# Side chains at the interface of a minibinder and the ribonuclease P protein

The target was the protein component of ribonuclease P from Gammaproteobacteria, part of the enzyme that trims the 5′ ends of precursor tRNAs.

Target sequence: MSLYSFQRHQRLLTPSQYKSVFDGADGRVSHSAFLLLATKTQPEQPARLGLIVAKKHLKRAVDRNGFKRVVRTQFRLAQHSLVGLDIVVLARPGCRELDSRQLAAEIEKYWPKLVRRCHNPSPDQPAKGKPRSTQ

The site combined a helical face (Pro15, Tyr18, Lys19, Phe22), an exposed strand (Leu51 to Ala54) and a positively charged rim that included Arg28, Lys55, Lys56, Arg64 and Lys68.

Starting sequence of the 76-residue binder: QGPKFDDNPEELDDQIALYRLWLKRVKEEDPSANPKPGNLEVYVFKIEGEPHAFIRDTKTEEVEMVDMEGNYYDVQ

Modelled complex:
């Protein structure tokens, strides 16, 4: 499998798609190096990934691209366990404390936590399907 | 002319505030920058209750995110 095979249908492509995850997140998992947000889609829909990297955390473009590459690789390897989720990964300041191998290992450990949070949200997290104010 | 804002009136004040923060940061990082507001679209959303915005340039198709503290984010 080529790294070039991270296909367009596996990406969040528009601001509206990102907004849907942020406004309707079913699961949230935080690490010092990254934040994972996800919303449930259709049970058999391939997972999709969006990436957000603060320039103040990784000032050089090569470092931001390195972070994105690690996340994309880990997403691709885990994608069958992530079916039915739209996922946003945000870089956090602690990402500067990890090399690529360490970052990959931490993300790999956190995918199952994200999946569990989406299916068993904590009492303090908003649930998908907020009450309609006009209905 | 100004940027294109989302039609959601609940978010208009946040859209304006976040756009101004984004613009201030752009000029601080590159004083010669002169983004054209008519090429820009602003989309606001909340992360953990805090407003954030995507700023999309319709000519270059570049997207950045900004928060209420004025921090920039690469998107994609």
């Amino acid at each position: 499998m080529s790294l070039y095979s991270f296909q367009r249908h596996q990406r969040l492509l528009t601001p509206s798609q990102y907004k849907s995850v942020f406004d309707g997140a079913d699961g949230r998992v935080s690490h010092s190096a990254f934040l994972l947000l996800a919303t449930k889609t259709q049970p058999e829909q391939p997972a999709r990934l969006g990436l957000i990297v603060a320039k103040k955390h990784l000032k050089r473009a090569v470092d931001r691209n390195g972070f994105k590459r690690v996340v994309r690789t880990q997403f691709r390897l885990a994608q069958h366990s992530l079916v039915g989720l739209d996922i946003v990964v945000l870089a956090r300041p602690g990402c500067r404390e990890l090399d690529s191998r360490q970052l990959a290992a931490e993300i790999e450990k956190y995918w199952p936590k994200l999946v569990r949070r989406c299916h068993n949200p904590s009492p303090d997290q908003p649930a998908k399907g907020k009450p309609r104010s006009t209905q | 002319q100004g940027p294109k804002f989302d039609d959601n009136p609940e978010e208009l004040d946040d859209q304006i505030a976040l756009y101004r923060l984004w613009l201030k940061r752009v000029k601080e990082e590159d004083p010669s920058a002169n983004p054209k507001p008519g090429n820009l679209e602003v989309y606001v959303f909340k992360i953990e209750g805090e407003p954030h915005a995507f700023i999309r340039d319709t000519k270059t198709e570049e997207v950045e995110m900004v928060d209420m503290e004025g921090n920039y984010y690469d998107v994609q």

The binder's first two strands lay against the helical face, while its fourth paired with the target strand. Each candidate was made from, and compared with, the best design so far, called the parent. All structures and outcomes were computed; none was measured in an assay.

## The binder's sheet and its margins

The first candidate had leucine in place of Phe45, which rested against target Lys19 and Phe22, and aspartate in place of Glu64, which formed a salt bridge with target Lys55. Predicted binding hardly moved. Leu45 touched target Tyr18 and Lys19, and the shorter Asp64 lost the bridge, suggesting that this charge pair was dispensable.

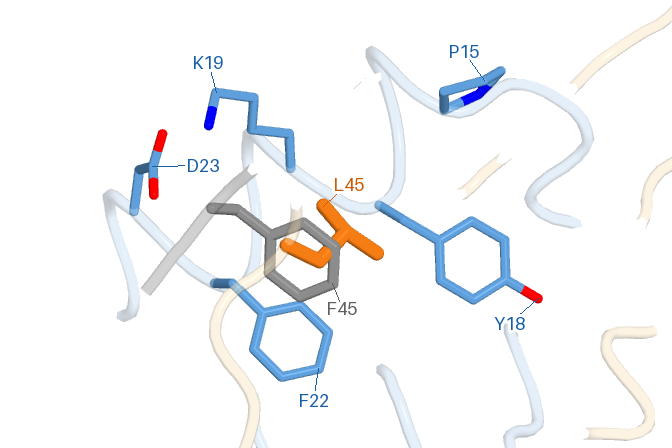
Leucine in place of Phe45 near target Tyr18, Lys19 and Phe22, with the old side chain gray, the new one orange and target residues blue. Dashes in these pictures mark polar contacts in a single prediction; the text goes by what most predictions agree on, which may be fewer bonds.

Histidine in place of Phe45 came next, together with phenylalanine in place of Tyr72, which lay against target Lys55 and shared a backbone hydrogen bond with it. The pair was predicted to leave binding about the same. His45 touched only target Lys19, while Phe72 kept both interactions, so the tyrosine hydroxyl probably contributed little.

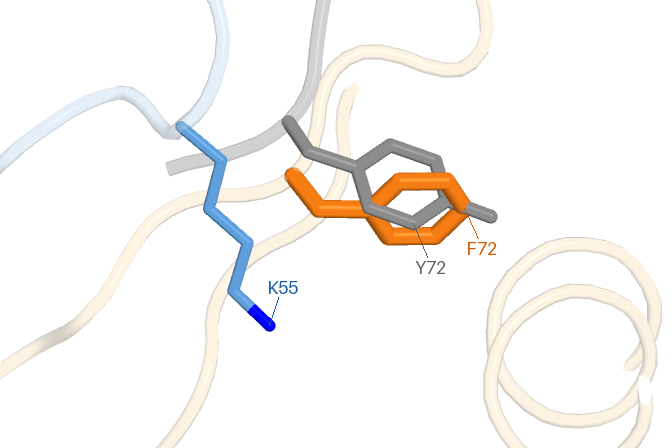
Phenylalanine in place of Tyr72, beside target Lys55.

Arginine in place of Met65 altered a side chain that sat on target Ile52. This replacement was predicted to diminish binding. The binder could not be placed reliably, leaving the new contacts unknown, but a positive charge plausibly suited neither the hydrophobic isoleucine nor the basic surroundings.

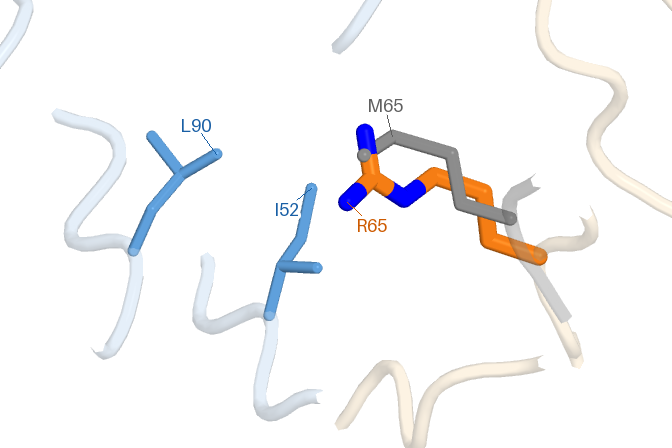
Arginine in place of Met65, near target Ile52 and Leu90.

In a binder loop, methionine in place of Glu48 removed the acid that paired with target Arg28. Expected binding stayed level. Met48 still leaned on the arginine, so the salt bridge seemed to be worth little, as is common where water competes for charges.

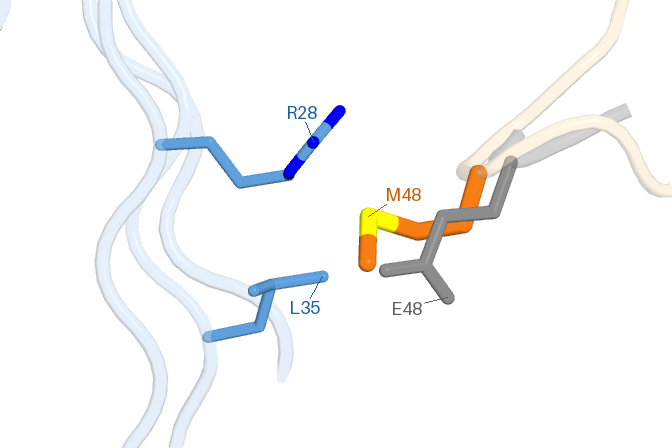
Methionine in place of Glu48, near target Arg28 and Leu35.

Valine in place of Tyr73 shortened a fourth-strand residue that covered target Ile52, Val53 and Ala54. Little change in binding was predicted. Val73 reached only Ala54, but binder Ile47 now met target Ile52 and binder Glu50 paired with target Lys56, perhaps offsetting losses here and at target Arg28.

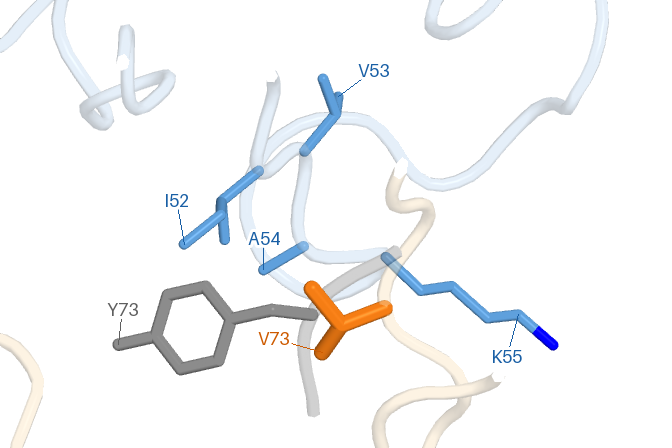
Valine in place of Tyr73, along target Ile52 to Lys55.

On the second strand, leucine in place of Phe54 removed a ring that contacted target Pro15, Tyr18, Phe22 and Ile52. Modelled binding was again similar, and the starting design remained the parent. Leu54 retained Pro15 and Tyr18, apparently enough hydrophobic contact for this position.

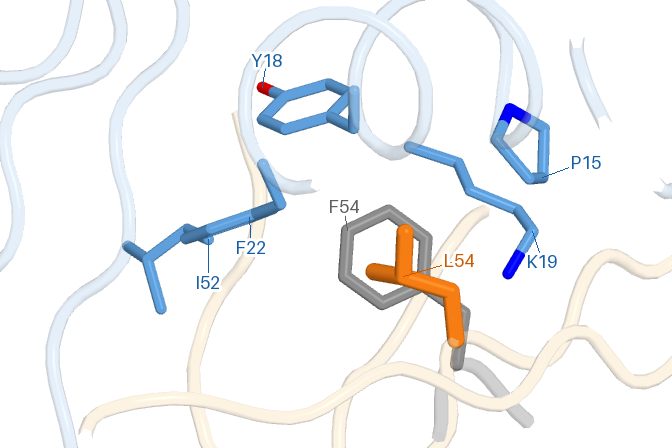
Leucine in place of Phe54, near target Pro15, Tyr18, Phe22 and Ile52.

## Around target Lys55 and Pro15

Leucine in place of Tyr72 changed the side chain lying along target Lys55. It was predicted to boost binding greatly, and this candidate became the parent. Leu72 kept the packing and the backbone hydrogen bond, while binder Glu29 gained a salt bridge to the same lysine. The smaller side chain may have made room for that pairing, though such similar contacts did not fully explain so large an effect.

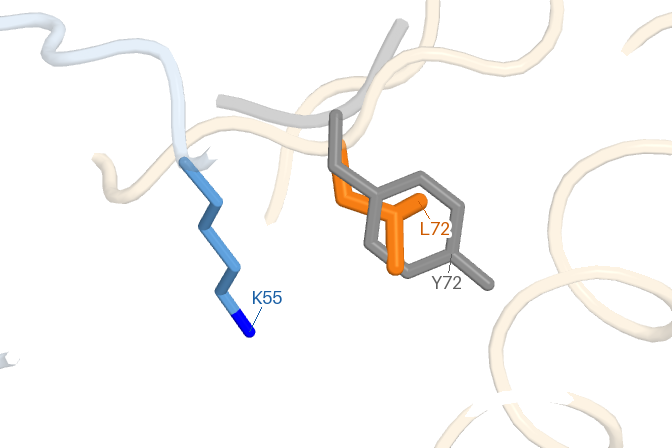
Leucine in place of Tyr72, beside target Lys55.

The next candidate carried methionine in place of Val63, a third-strand residue that only grazed target Pro15. A large boost in binding was predicted, and Met63 was carried forward with Leu72. It settled against target Pro15 and Tyr18, although binder Phe54 lost target Ile52 and binder Arg56 lost Pro15. The longer hydrophobic chain probably filled space that valine could not reach.

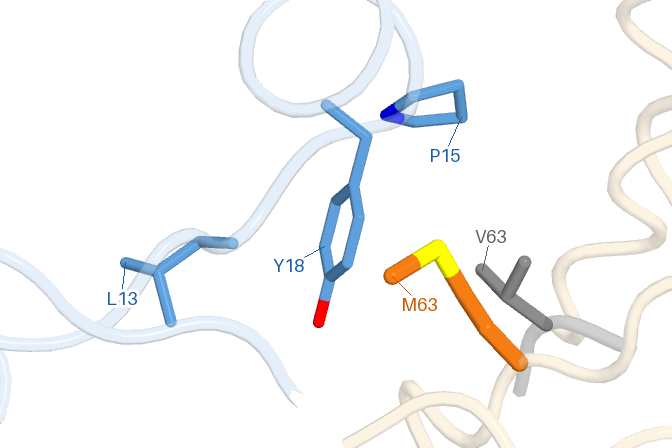
Methionine in place of Val63, near target Leu13, Pro15 and Tyr18.

Valine in place of Tyr43, which touched target Pro15, was combined with leucine in place of Phe54, which now touched Pro15 and Tyr18. Together they were predicted to boost binding, and both entered the parent. Those contacts persisted, and target Lys19 gained packing from Val43, a salt bridge from binder Glu11 and a hydrogen bond from the backbone of binder Val44. Binder Arg56 also bonded to the backbone of target Leu13. Smaller side chains may have seated the sheet better against the helix. Leu54 alone had been neutral, but in a different parent, so neither replacement could take sole credit.

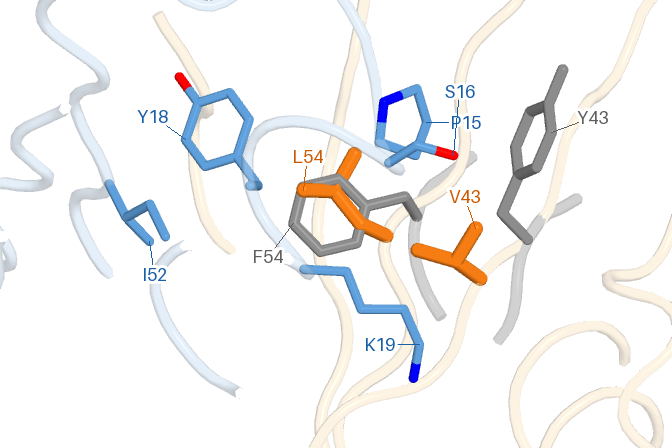
Valine in place of Tyr43 and leucine in place of Phe54, near target Pro15, Tyr18 and Lys19.

## The helical face and the charged rim

Glutamine in place of Val44, whose backbone bonded to target Lys19, came with tyrosine in place of Asn71, which lay against target Lys56. The combination was predicted to diminish binding. Both contacts survived, but binder Met63 lost its contact with target Leu13, and binder Gln76 lost a hydrogen bond to target Lys68. The binder may have shifted, though which replacement was responsible was unclear.

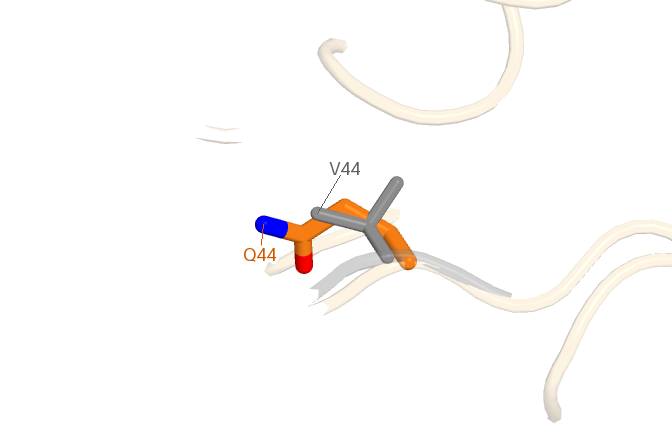
Glutamine in place of Val44, with no target residue near enough to be drawn.

Another candidate had tryptophan in place of Phe45, next to target Lys19 and Phe22, and phenylalanine in place of Leu72, next to target Lys55. Diminished binding was predicted. Trp45 added target Tyr18 and Phe72 held the existing contacts, but binder Glu11 and Glu29 lost their salt bridges to the two lysines. The larger rings may have crowded those pairings, consistent with the earlier advantage of leucine over tyrosine at position 72.

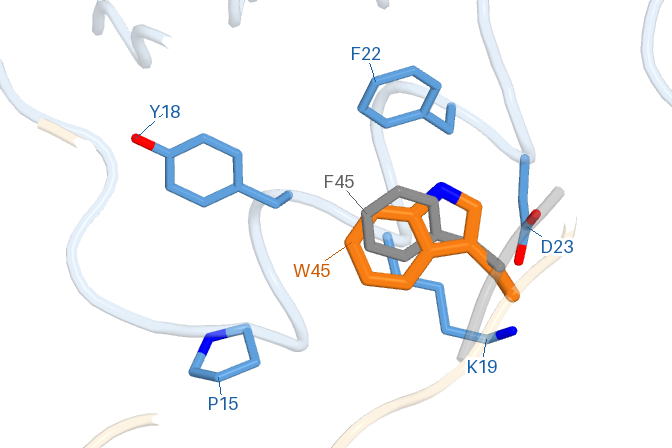
Tryptophan in place of Phe45, near target Tyr18, Lys19 and Phe22.

Phenylalanine in place of Glu48, the partner of target Arg28, was paired with arginine in place of Leu54, which sat on target Pro15 and Tyr18. Predicted binding diminished sharply. Phe48 touched target Arg28, Leu35 and Pro131, while Arg54 exchanged its packing for a hydrogen bond to the backbone of target Leu13. Binder Val43 and Val44 also let go of target Lys19. Since position 48 had tolerated methionine, the charge in the hydrophobic patch was the likelier cause, although it was not tested alone.

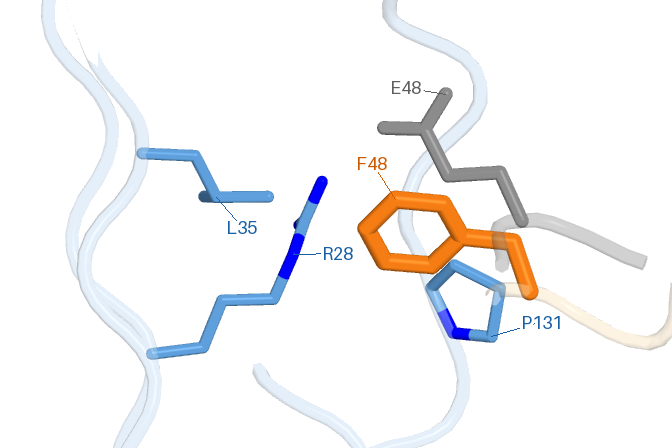
Phenylalanine in place of Glu48, near target Arg28, Leu35 and Pro131.

## The binder's fourth and third strands

Glutamate in place of Asp74 lengthened an acid that bridged to target Arg64 and Lys68 and paired its backbone with target Val53. Computed binding was essentially unchanged, so the parent stayed. Glu74 preserved both bridges and the backbone bond, presumably because the flexible basic side chains could accommodate either length.

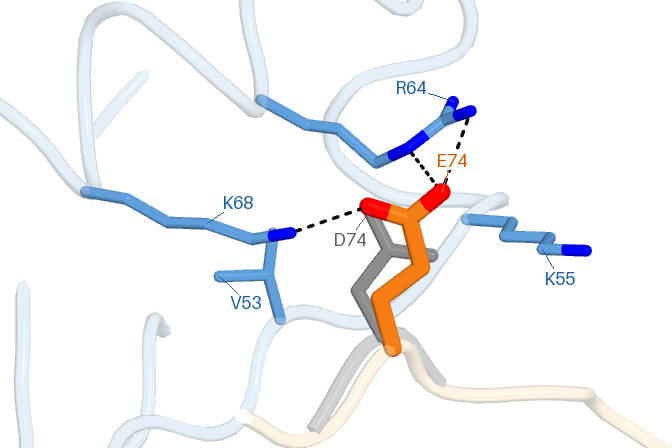
Glutamate in place of Asp74, near target Val53, Lys55, Arg64 and Lys68.

Tyrosine in place of Glu29, the helix residue paired with target Lys55, accompanied glutamate in place of Tyr73, which spanned target Ile52 to Ala54. These replacements were predicted to diminish binding greatly. Tyr29 found no lasting partner and Glu73 lost target Val53, though binder Asp67 gained a bridge to target Lys56. Losing the Lys55 bridge, setting a charge against nonpolar residues, or both could have been responsible.

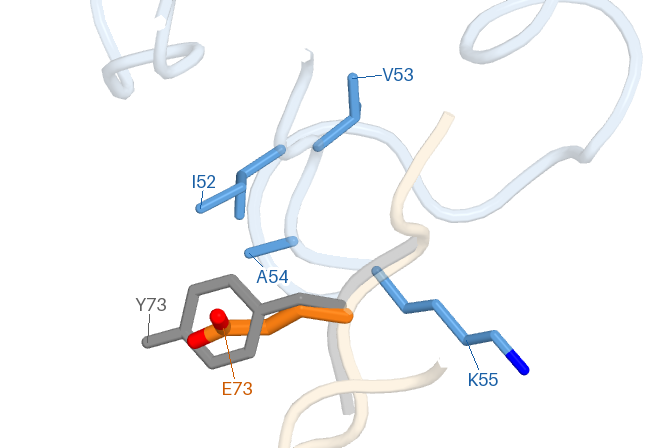
Glutamate in place of Tyr73, along target Ile52 to Lys55.

Phenylalanine in place of Met63 altered a residue that by now contacted target Leu13, Thr14, Pro15 and Tyr18. The candidate was expected to bind about as well as the parent and was not carried forward. Phe63 covered the same residues, suggesting that either large hydrophobic side chain could fill the space.

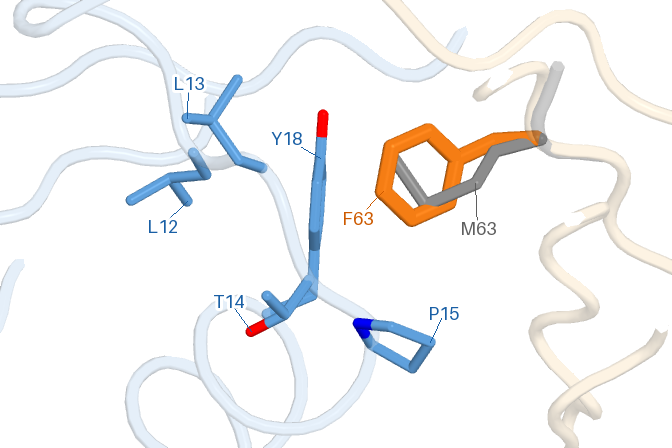
Phenylalanine in place of Met63, near target Leu13, Thr14, Pro15 and Tyr18.

Histidine in place of Met63 brought a different ring to that patch. Here the prediction was diminished binding. His63 hydrogen-bonded to the backbone of target Leu13 but packed only against Leu13 and Pro15, and binder Gln76 lost hydrogen bonds to the target. The new polar bond apparently did not repay the lost hydrophobic coverage.

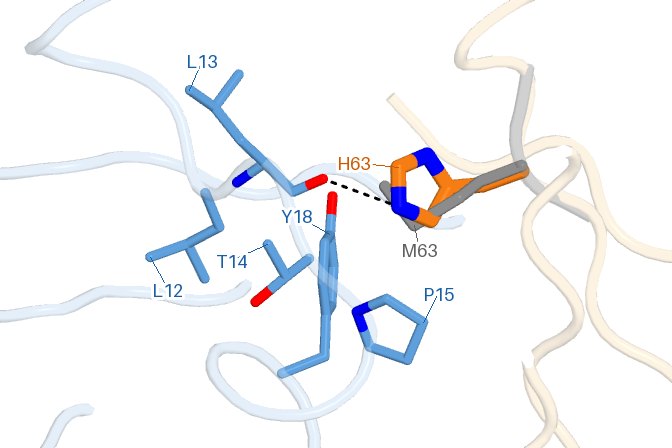
Histidine in place of Met63, near target Leu13, Thr14, Pro15 and Tyr18.

Aspartate in place of Glu64, this time alone, shortened a partner of target Lys55. Predicted binding held steady, and the parent was retained. Asp64 made no persistent target contact, supporting the inference that this salt bridge mattered little.

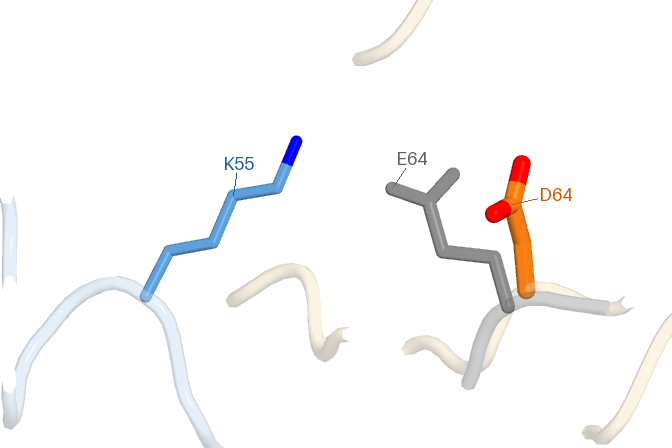
Aspartate in place of Glu64, near target Lys55.

## The whole interface

The best design carried Val43, Leu54, Met63 and Leu72. Its interface was modelled with confidence, and together these replacements were predicted to boost binding greatly over the start.

Final sequence: QGPKFDDNPEELDDQIALYRLWLKRVKEEDPSANPKPGNLEVVVFKIEGEPHALIRDTKTEEMEMVDMEGNLYDVQ

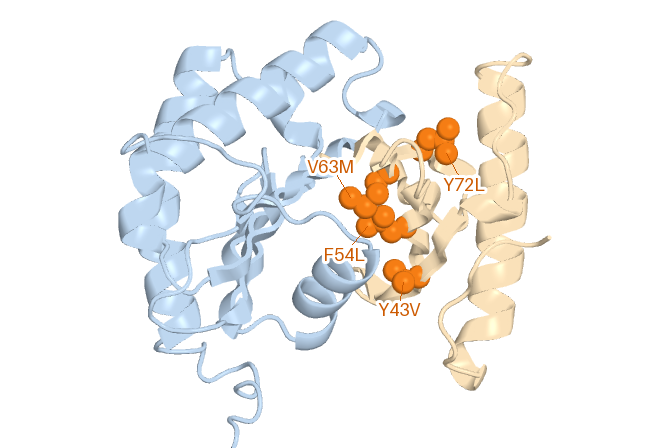
The final complex, with the target pale blue, the binder pale orange and the side chains that differ from the start as orange spheres.

The predictions favored a hydrophobic binder face over target Pro15 and Tyr18: methionine or phenylalanine at position 63, with the compact pairing of valine at 43 and leucine at 54. Along the target strand, they favored leucine over an aromatic ring at binder position 72, with backbone pairing maintained through 72, 74 and 76. Uncharged side chains suited 65 and 73, and either acid served at 74 beside target Arg64 and Lys68.

At the rim, the salt bridges from binder Glu11 and Glu29 accompanied gains in predicted binding, whereas those from Glu48 and Glu64 appeared optional. The predictions argued against arginine at binder position 65 and histidine at 63. Less certainly, because they were tested only alongside other replacements, charges at 54 or 73 were also best avoided.